The target, a DUF4279 domain-containing protein from Acidobacteriota: MSHKYTVEFRIYGKSLDPAAVTADLGLEPCRTVNPGTRRADGRLLEGLWAFDGDPSEAFSGSLEEALRFVLDLLHPLKERILAYRTSAHLVWWCGHFQSSFDGGYTLSAAVLGQLSDFGVEFTVDNYFSESEATAE

The starting binder, a nanobody numbered sequentially along its chain: QVKLEESGGGLVQAGGSLRLSCAASGSIFSISSMGWFRQAPGKEREFVADITLSGSDTYYADSVKGRFTIYRDNYKNTVYLQMNSLKPEDTAVYYCNAYVFHNDLDYWGQGTQVTVSS

Backbone model:
């Protein structure tokens, strides 16, 4: 049984145009939503630009390594990225996919320092997958 | 454990007002767009109103615009729906919804009945 991690940096907001973000930053997102997109149930979605850098599967076993990968790609653009705070919301959105109840992750002081320097809210969402675990 | 608890439903005469409340537990409120949906007998659940996490941007179904107002109190982890100028067509079970944008998951309350008499 293994634990897997994903890391996304997200920019989102009512008027956020993800194509414009891609053009501005020169980075290819892993997921976008155009503002004003309507779900089948009628809910109106905000614009979304989500970036993971298309990581190797080798990074999926370590939150530390996945964060370093994305941080290294975003660091040269930090000031341009942070400028979006005036019109949008920014977040580190990490997934923790658990196939067992035990386990966790360690973040080095170096990575914690880089996250603090970036100054964007950090979120880890924990998922327990029934396809990889026996409920009984 | 996510819980959404609606309150404030009831019977009201046409032209009257009600305020629905939905208290959200734990961290779900701070990461969600909050909204209201409704379901009348024999009909599919339909969108009513939504307020985004990004702070006060609101969306309304055309059938309720100008009559209903959604707002959130982040201190109380509560979203409200002020319903004015109620019509018999507004009769439905109203469901609170928390939409977690990043993973496209919805959380639902148990629903509260609103009945508008003519």
């Amino acid at each position: 049984m293994s634990h897997k991690y994903t890391v996304e940096f997200r920019i989102y907001g009512k008027s956020l145009d993800p194509a414009a973000v891609t053009a501005d930053l020169g980075l290819e997102p892993c997921r976008t939503v155009n503002p004003g997109t309507r779900r089948a149930d009628g809910r109106l979605l905000e614009g979304l630009w989500a970036f993971d850098g298309d990581p190797s599967e080798a990074f999926s076993g370590s939150l530390e390594e996945a964060l370093r990968f994305v941080l290294d790609l975003l660091h040269p653009l930090k000031e341009r990225i942070l400028a979006y705070r005036t019109s949008a919301h920014l977040v580190w959105w990490c997934g923790h996919f658990q196939s067992s109840f035990d386990g966790g992750y360690t973040l080095s002081a170096a990575v914690l320092g880089q996250l603090s320097d970036f100054g964007v809210e950090f979120t880890v969402d924990n998922y327990f997958s029934e396809s990889e675990a026996t409920a009984e | 454990q996510v819980k959404l608890e609606e309150s404030g439903g009831g019977l009201v005469q046409a032209g009257g007002s009600l305020r629905l409340s939905c208290a959200a537990s734990g961290s779900i409120f701070s990461i969600s767009s909050m909204g209201w949906f409704r379901q009348a007998p024999g009909k599919e659940r339909e969108f009513v109103a939504d307020i985004t996490l990004s702070g006060s941007d609101t969306y309304y179904a055309d059938s309720v615009k100008g009559r209903f107002t959604i707002y959130r109190d982040n201190y109380k982890n509560t979203v409200y729906l002020q319903m004015n100028s109620l019509k018999p067509e507004d009769t439905a079970v109203y469901y609170c919804n928390a939409y977690v944008f990043h993973n496209d998951l919805d959380y639902w309350g148990q629903g509260t009945q609103v009945t508008v008499s003519s």

The site lay mainly on target strands and loops, mixing charged residues such as R10, K14, R39, R43, E46 and D125 with aromatics such as Y12 and W93. The binder met it through CDR2, CDR3 and the framework residues F37 and F47. All structures and effects described here were computed, not measured. Each trial modified the incumbent, the best design up to that point.

Trial 1 combined G35->V + S54->T. In CDR1, G35 grazed target R43; in CDR2, S54 hydrogen-bonded to target E46. Computed against the incumbent, the pair was negative for binding. The variant could not be placed reliably on the target. Both mutations added a branched side chain and may have crowded the interface, but their effects could not be separated.

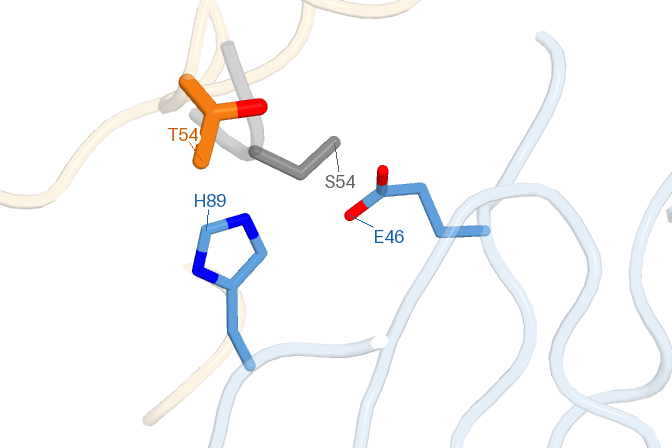
S54->T near target E46 and H89, with the variant laid onto the earlier pose, the old side chain gray, the new one orange and target residues blue. Throughout, dashed lines are the polar contacts of just the one model drawn; the text counts only contacts that most of the models share.

Trial 2 made H102->D in CDR3. The histidine lay against target R10 and W93, hydrogen-bonding to W93, D125 and, through the backbone, R10. The mutation was predicted to reduce affinity, and no dependable pose emerged. Aspartate probably sacrificed the ring's packing while bringing negative charge toward target D125.

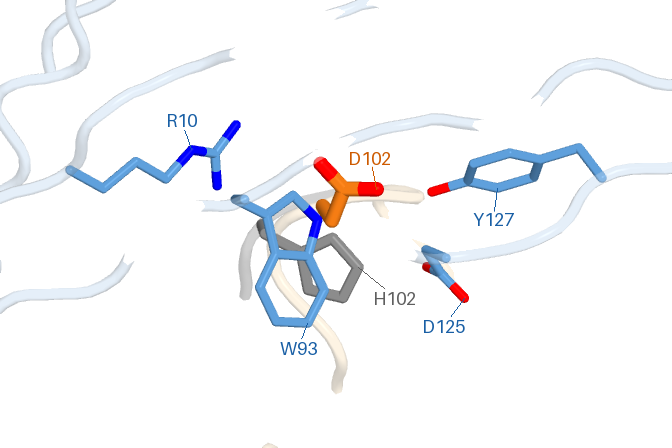
H102->D near target R10, W93, D125 and Y127, with the variant laid onto the earlier pose.

Trial 3 introduced Y59->H in CDR2, where tyrosine rested on target K14 and L44. This produced a predicted loss in binding and left the pose uncertain. A smaller, more polar ring may have covered those side chains' hydrocarbon surfaces less well.

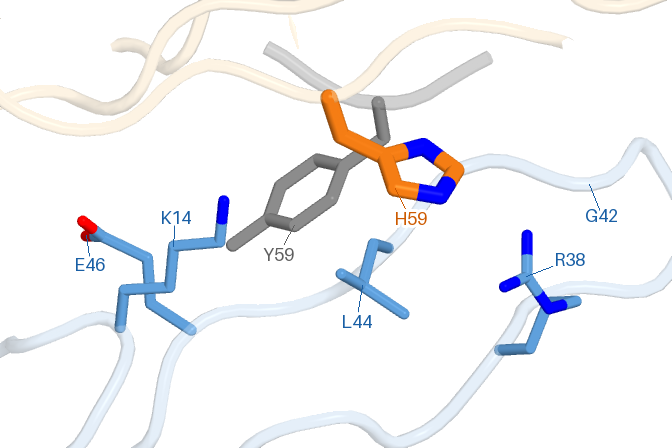
Y59->H beside target K14, L44 and E46.

Trial 4 tested D57->Q, at a CDR2 position also touching target K14. The variant was expected to rank below the incumbent as a binder, and its placement was unresolved. Neutral glutamine plausibly gave up an attraction to the lysine.

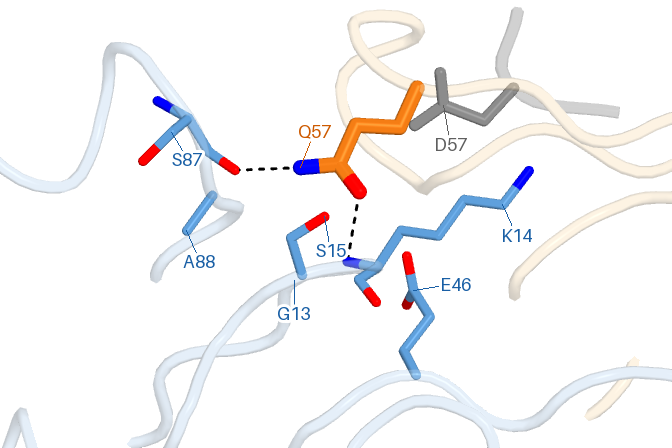
D57->Q near target K14, S15 and E46.

Trial 5 made Y59->W, again replacing the ring that met target K14 and L44. The computed outcome was about flat for binding. Tryptophan kept those contacts and reached target L45 and E46, but hydrogen bonds from binder H102 to target R10 and binder N103 to target D125 disappeared. Alongside the histidine result, this suggested a preference for a large aromatic. The tyrosine was retained.

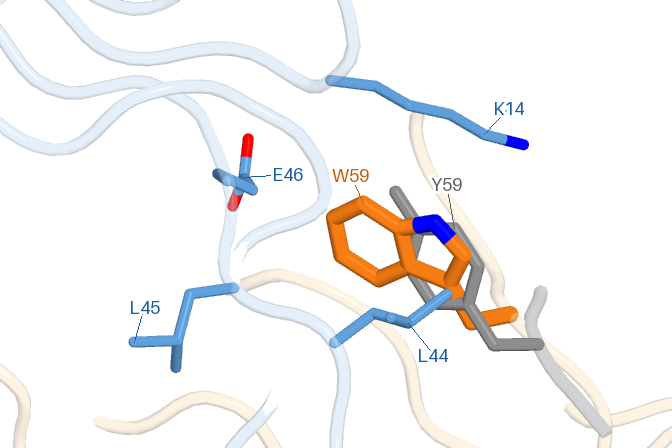
Y59->W among target K14, L44, L45 and E46.

Trial 6 introduced G55->L at a CDR2 position without lasting target contact. The change was predicted to enhance affinity and was carried forward. Leucine made no persistent contact either, but binder F29 reached target T123, F47 formed a backbone hydrogen bond with target D41, and Y59 bonded to target E46, while Y99 left target R39. Replacing flexible glycine may have settled the loop.

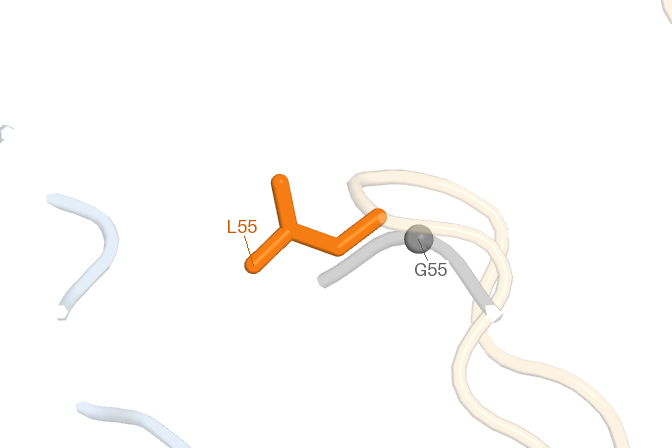
G55->L, with no target residue close enough to draw.

Trial 7 made S30->R in CDR1, where serine only brushed target W93. It produced a predicted gain in binding and joined the incumbent. Arginine reached target D125 and formed a salt bridge, which apparently outweighed losing binder F29's contact with target T123 and Y59's bond to target E46.

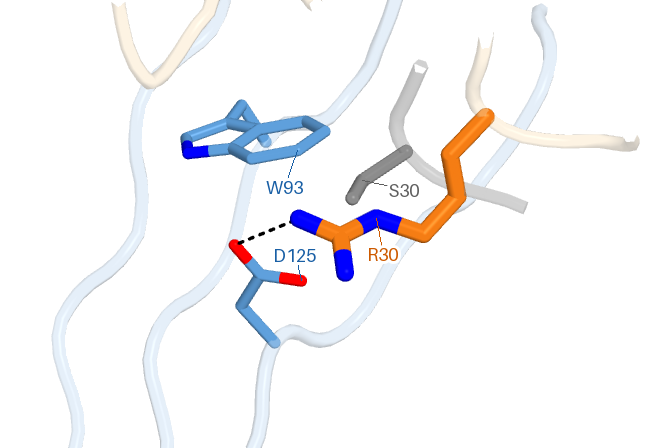
S30->R near target W93 and D125.

Trial 8 tested I31->S in CDR1, replacing a residue with no consistent target contact. The variant was expected to bind far less well than the incumbent. Serine touched target W93 and the pose shifted. Despite new contacts with target R43 and E46, the binder lost R30's salt bridge and its hydrogen bonds to target D41 and R10. Isoleucine may have supported the loop's shape from within.

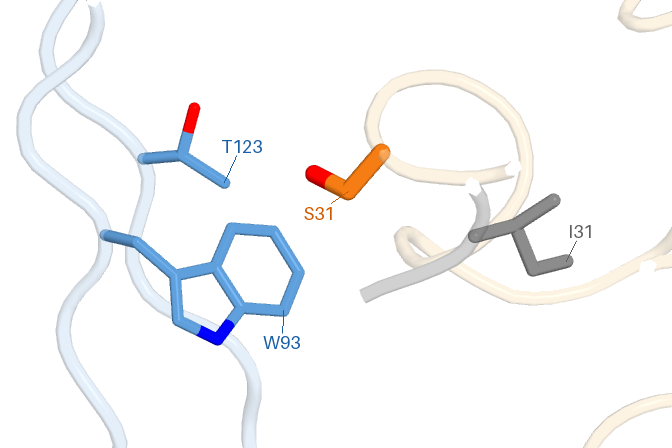
I31->S near target W93 and T123, with the old binder laid onto the new pose.

Trial 9 introduced T58->D in CDR2, where the backbone hydrogen-bonded to target K14. The computed effect on binding was negative. That bond survived, while binder D106 came near the like-charged target D41. Repulsion may have contributed, but the local contacts did not explain the loss.

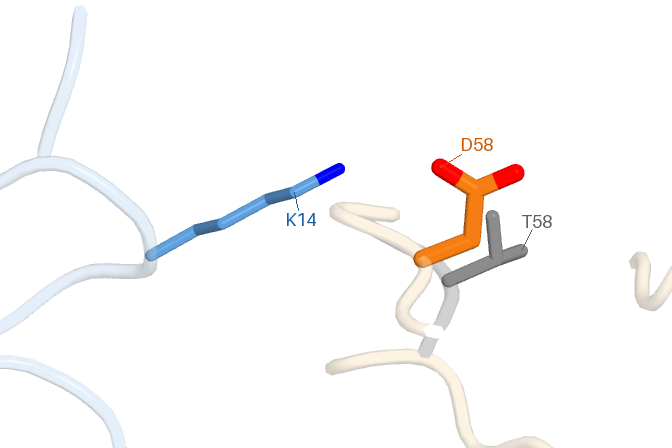
T58->D beside target K14.

Trial 10 combined L55->G + F101->R. In the incumbent, L55 now touched target A88, and CDR3's F101 lay against target Y12, E46 and L48. The pair was predicted to reduce affinity greatly, and yielded no credible pose. Arginine may have suited the partly hydrophobic patch poorly, though this trial alone could not apportion the loss.

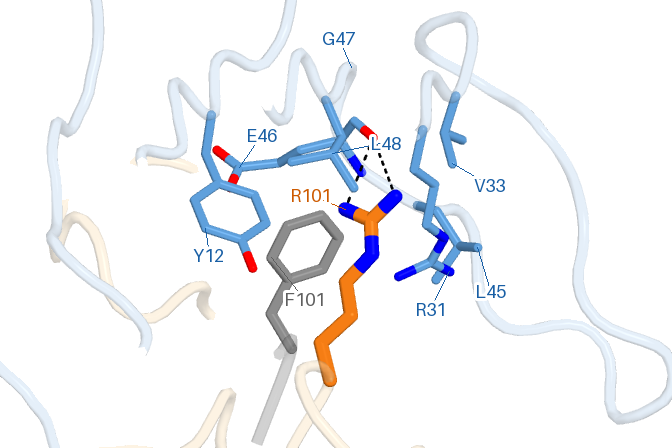
F101->R near target Y12, R31, E46 and L48.

Trial 11 made S33->E in CDR1, where serine made marginal contact with target R43. It produced essentially no net change in predicted binding and was not kept. Glutamate formed a salt bridge with R43 but also approached target E46, so attraction and repulsion probably canceled.

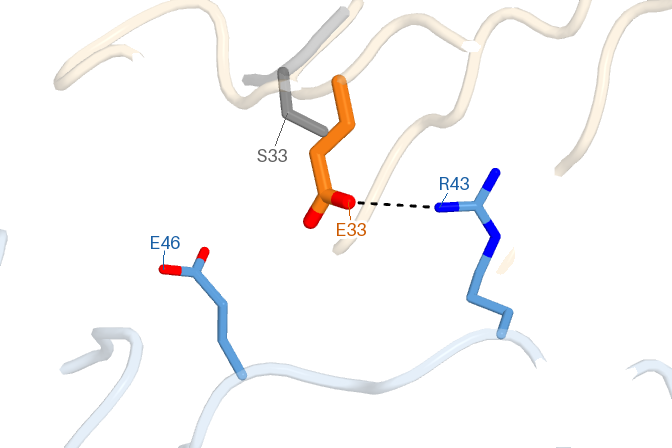
S33->E near target R43 and E46.

Trial 12 tested L55->G alone, removing the side chain that touched target A88. The variant was expected to rank below the incumbent in binding. Glycine held no contact, and binder R30 lost its bridge to target D125, consistent with leucine steadying the wider interface. The decline was smaller than in trial 10, suggesting that F101->R had added its own penalty.

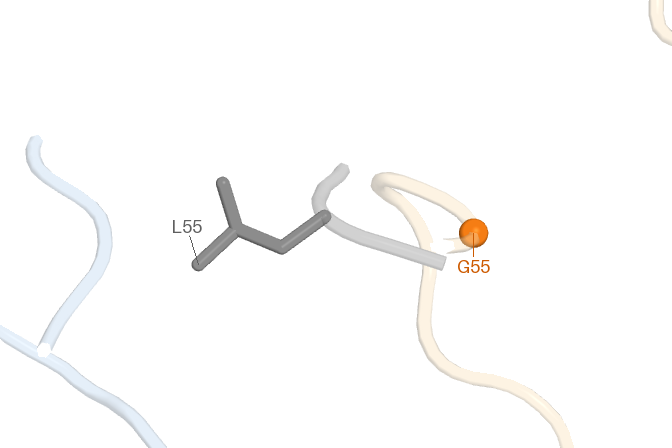
L55->G, with the old binder laid onto the new pose and no target residue near enough to draw.

Trial 13 introduced Y99->L in CDR3, where the ring leaned against target R43 and L45. The computed outcome was strongly negative for binding, with no trustworthy pose. Leucine remained hydrophobic but probably could not replace a flat aromatic face beside arginine.

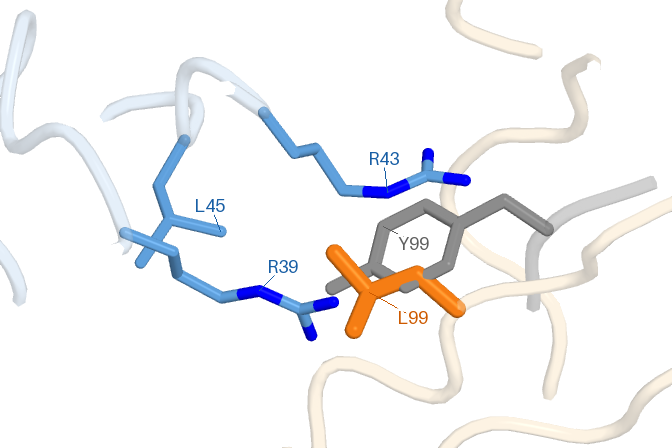
Y99->L near target R39, R43 and L45.

Trial 14 combined S54->A + V100->R. By then S54 only skimmed target H89, and V100 in CDR3 had no regular target partner. The pair was predicted to enhance affinity, and both were kept. Alanine nestled against H89, and arginine formed a salt bridge with target D125. Binder H102 traded contacts with target R10 for V91, and N103 lost its bond to D125. Closer packing, charge pairing or both could have supplied the gain.

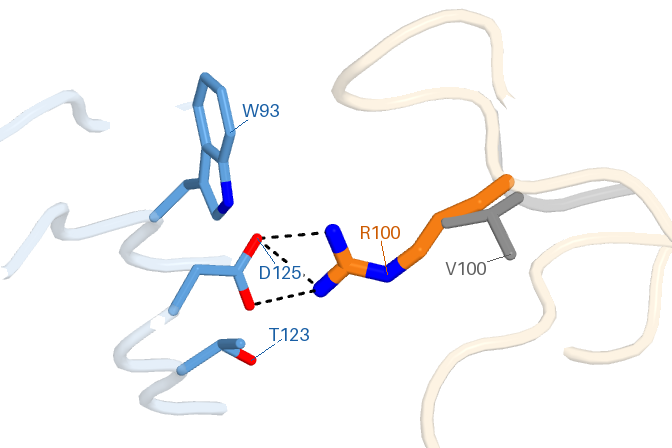
V100->R near target W93, T123 and D125.

Trial 15 made D104->E in CDR3, where aspartate formed a salt bridge with target R39. It produced a predicted gain in binding and was adopted. Glutamate paired with target R31 instead, and binder Y59 regained its hydrogen bond to target E46. The extra methylene probably let the acid reach a separate arginine, leaving R39 to binder D106.

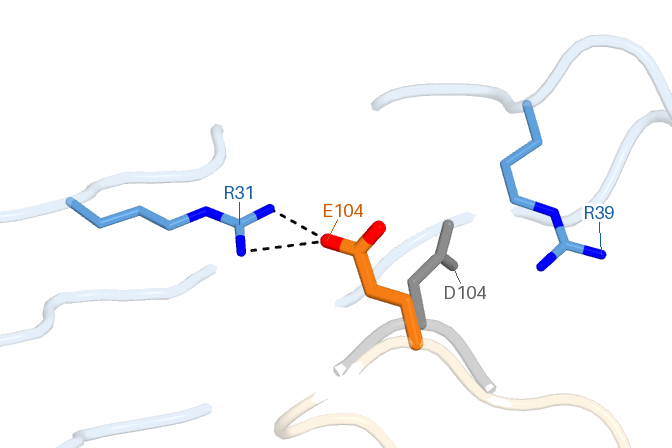
D104->E near target R31 and R39.

The best design overall carried S30->R + S54->A + G55->L + V100->R + D104->E. It had a confidently modelled interface and was predicted to bind far better than the starting nanobody.

Its sequence: QVKLEESGGGLVQAGGSLRLSCAASGSIFRISSMGWFRQAPGKEREFVADITLALSDTYYADSVKGRFTIYRDNYKNTVYLQMNSLKPEDTAVYYCNAYRFHNELDYWGQGTQVTVSS

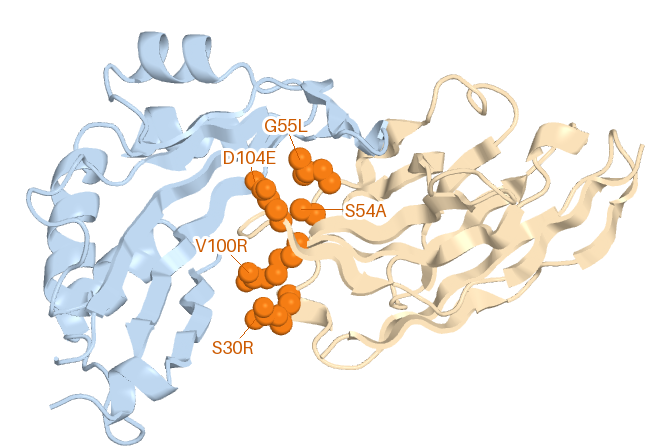
The final complex, with the target pale blue, the binder pale orange and side chains that differ from the start as orange spheres.

Against this target, the predictions favored well-placed charges around aromatic contacts. Binder R30 and R100 paired with target D125, although R100 was never tested alone. Binder acids D50, E104 and D106 met target R43, R31 and R39 respectively, and D57 was preferred to glutamine beside target K14. The favored rings were binder Y59, or tryptophan there, over target K14 and L44; Y99 against target R43 and L45; F101 against target Y12; and H102 beside target W93. Binder I31 and L55 appeared to supply useful hydrophobic bulk, perhaps by shaping their loops, while a small alanine fitted at binder position 54.

The predictions argued against exchanging those rings for smaller or charged side chains, trimming binder positions 31 or 55, and placing aspartate at 58. An added salt bridge offered no predicted advantage when, as at binder position 33, it also brought like charges together.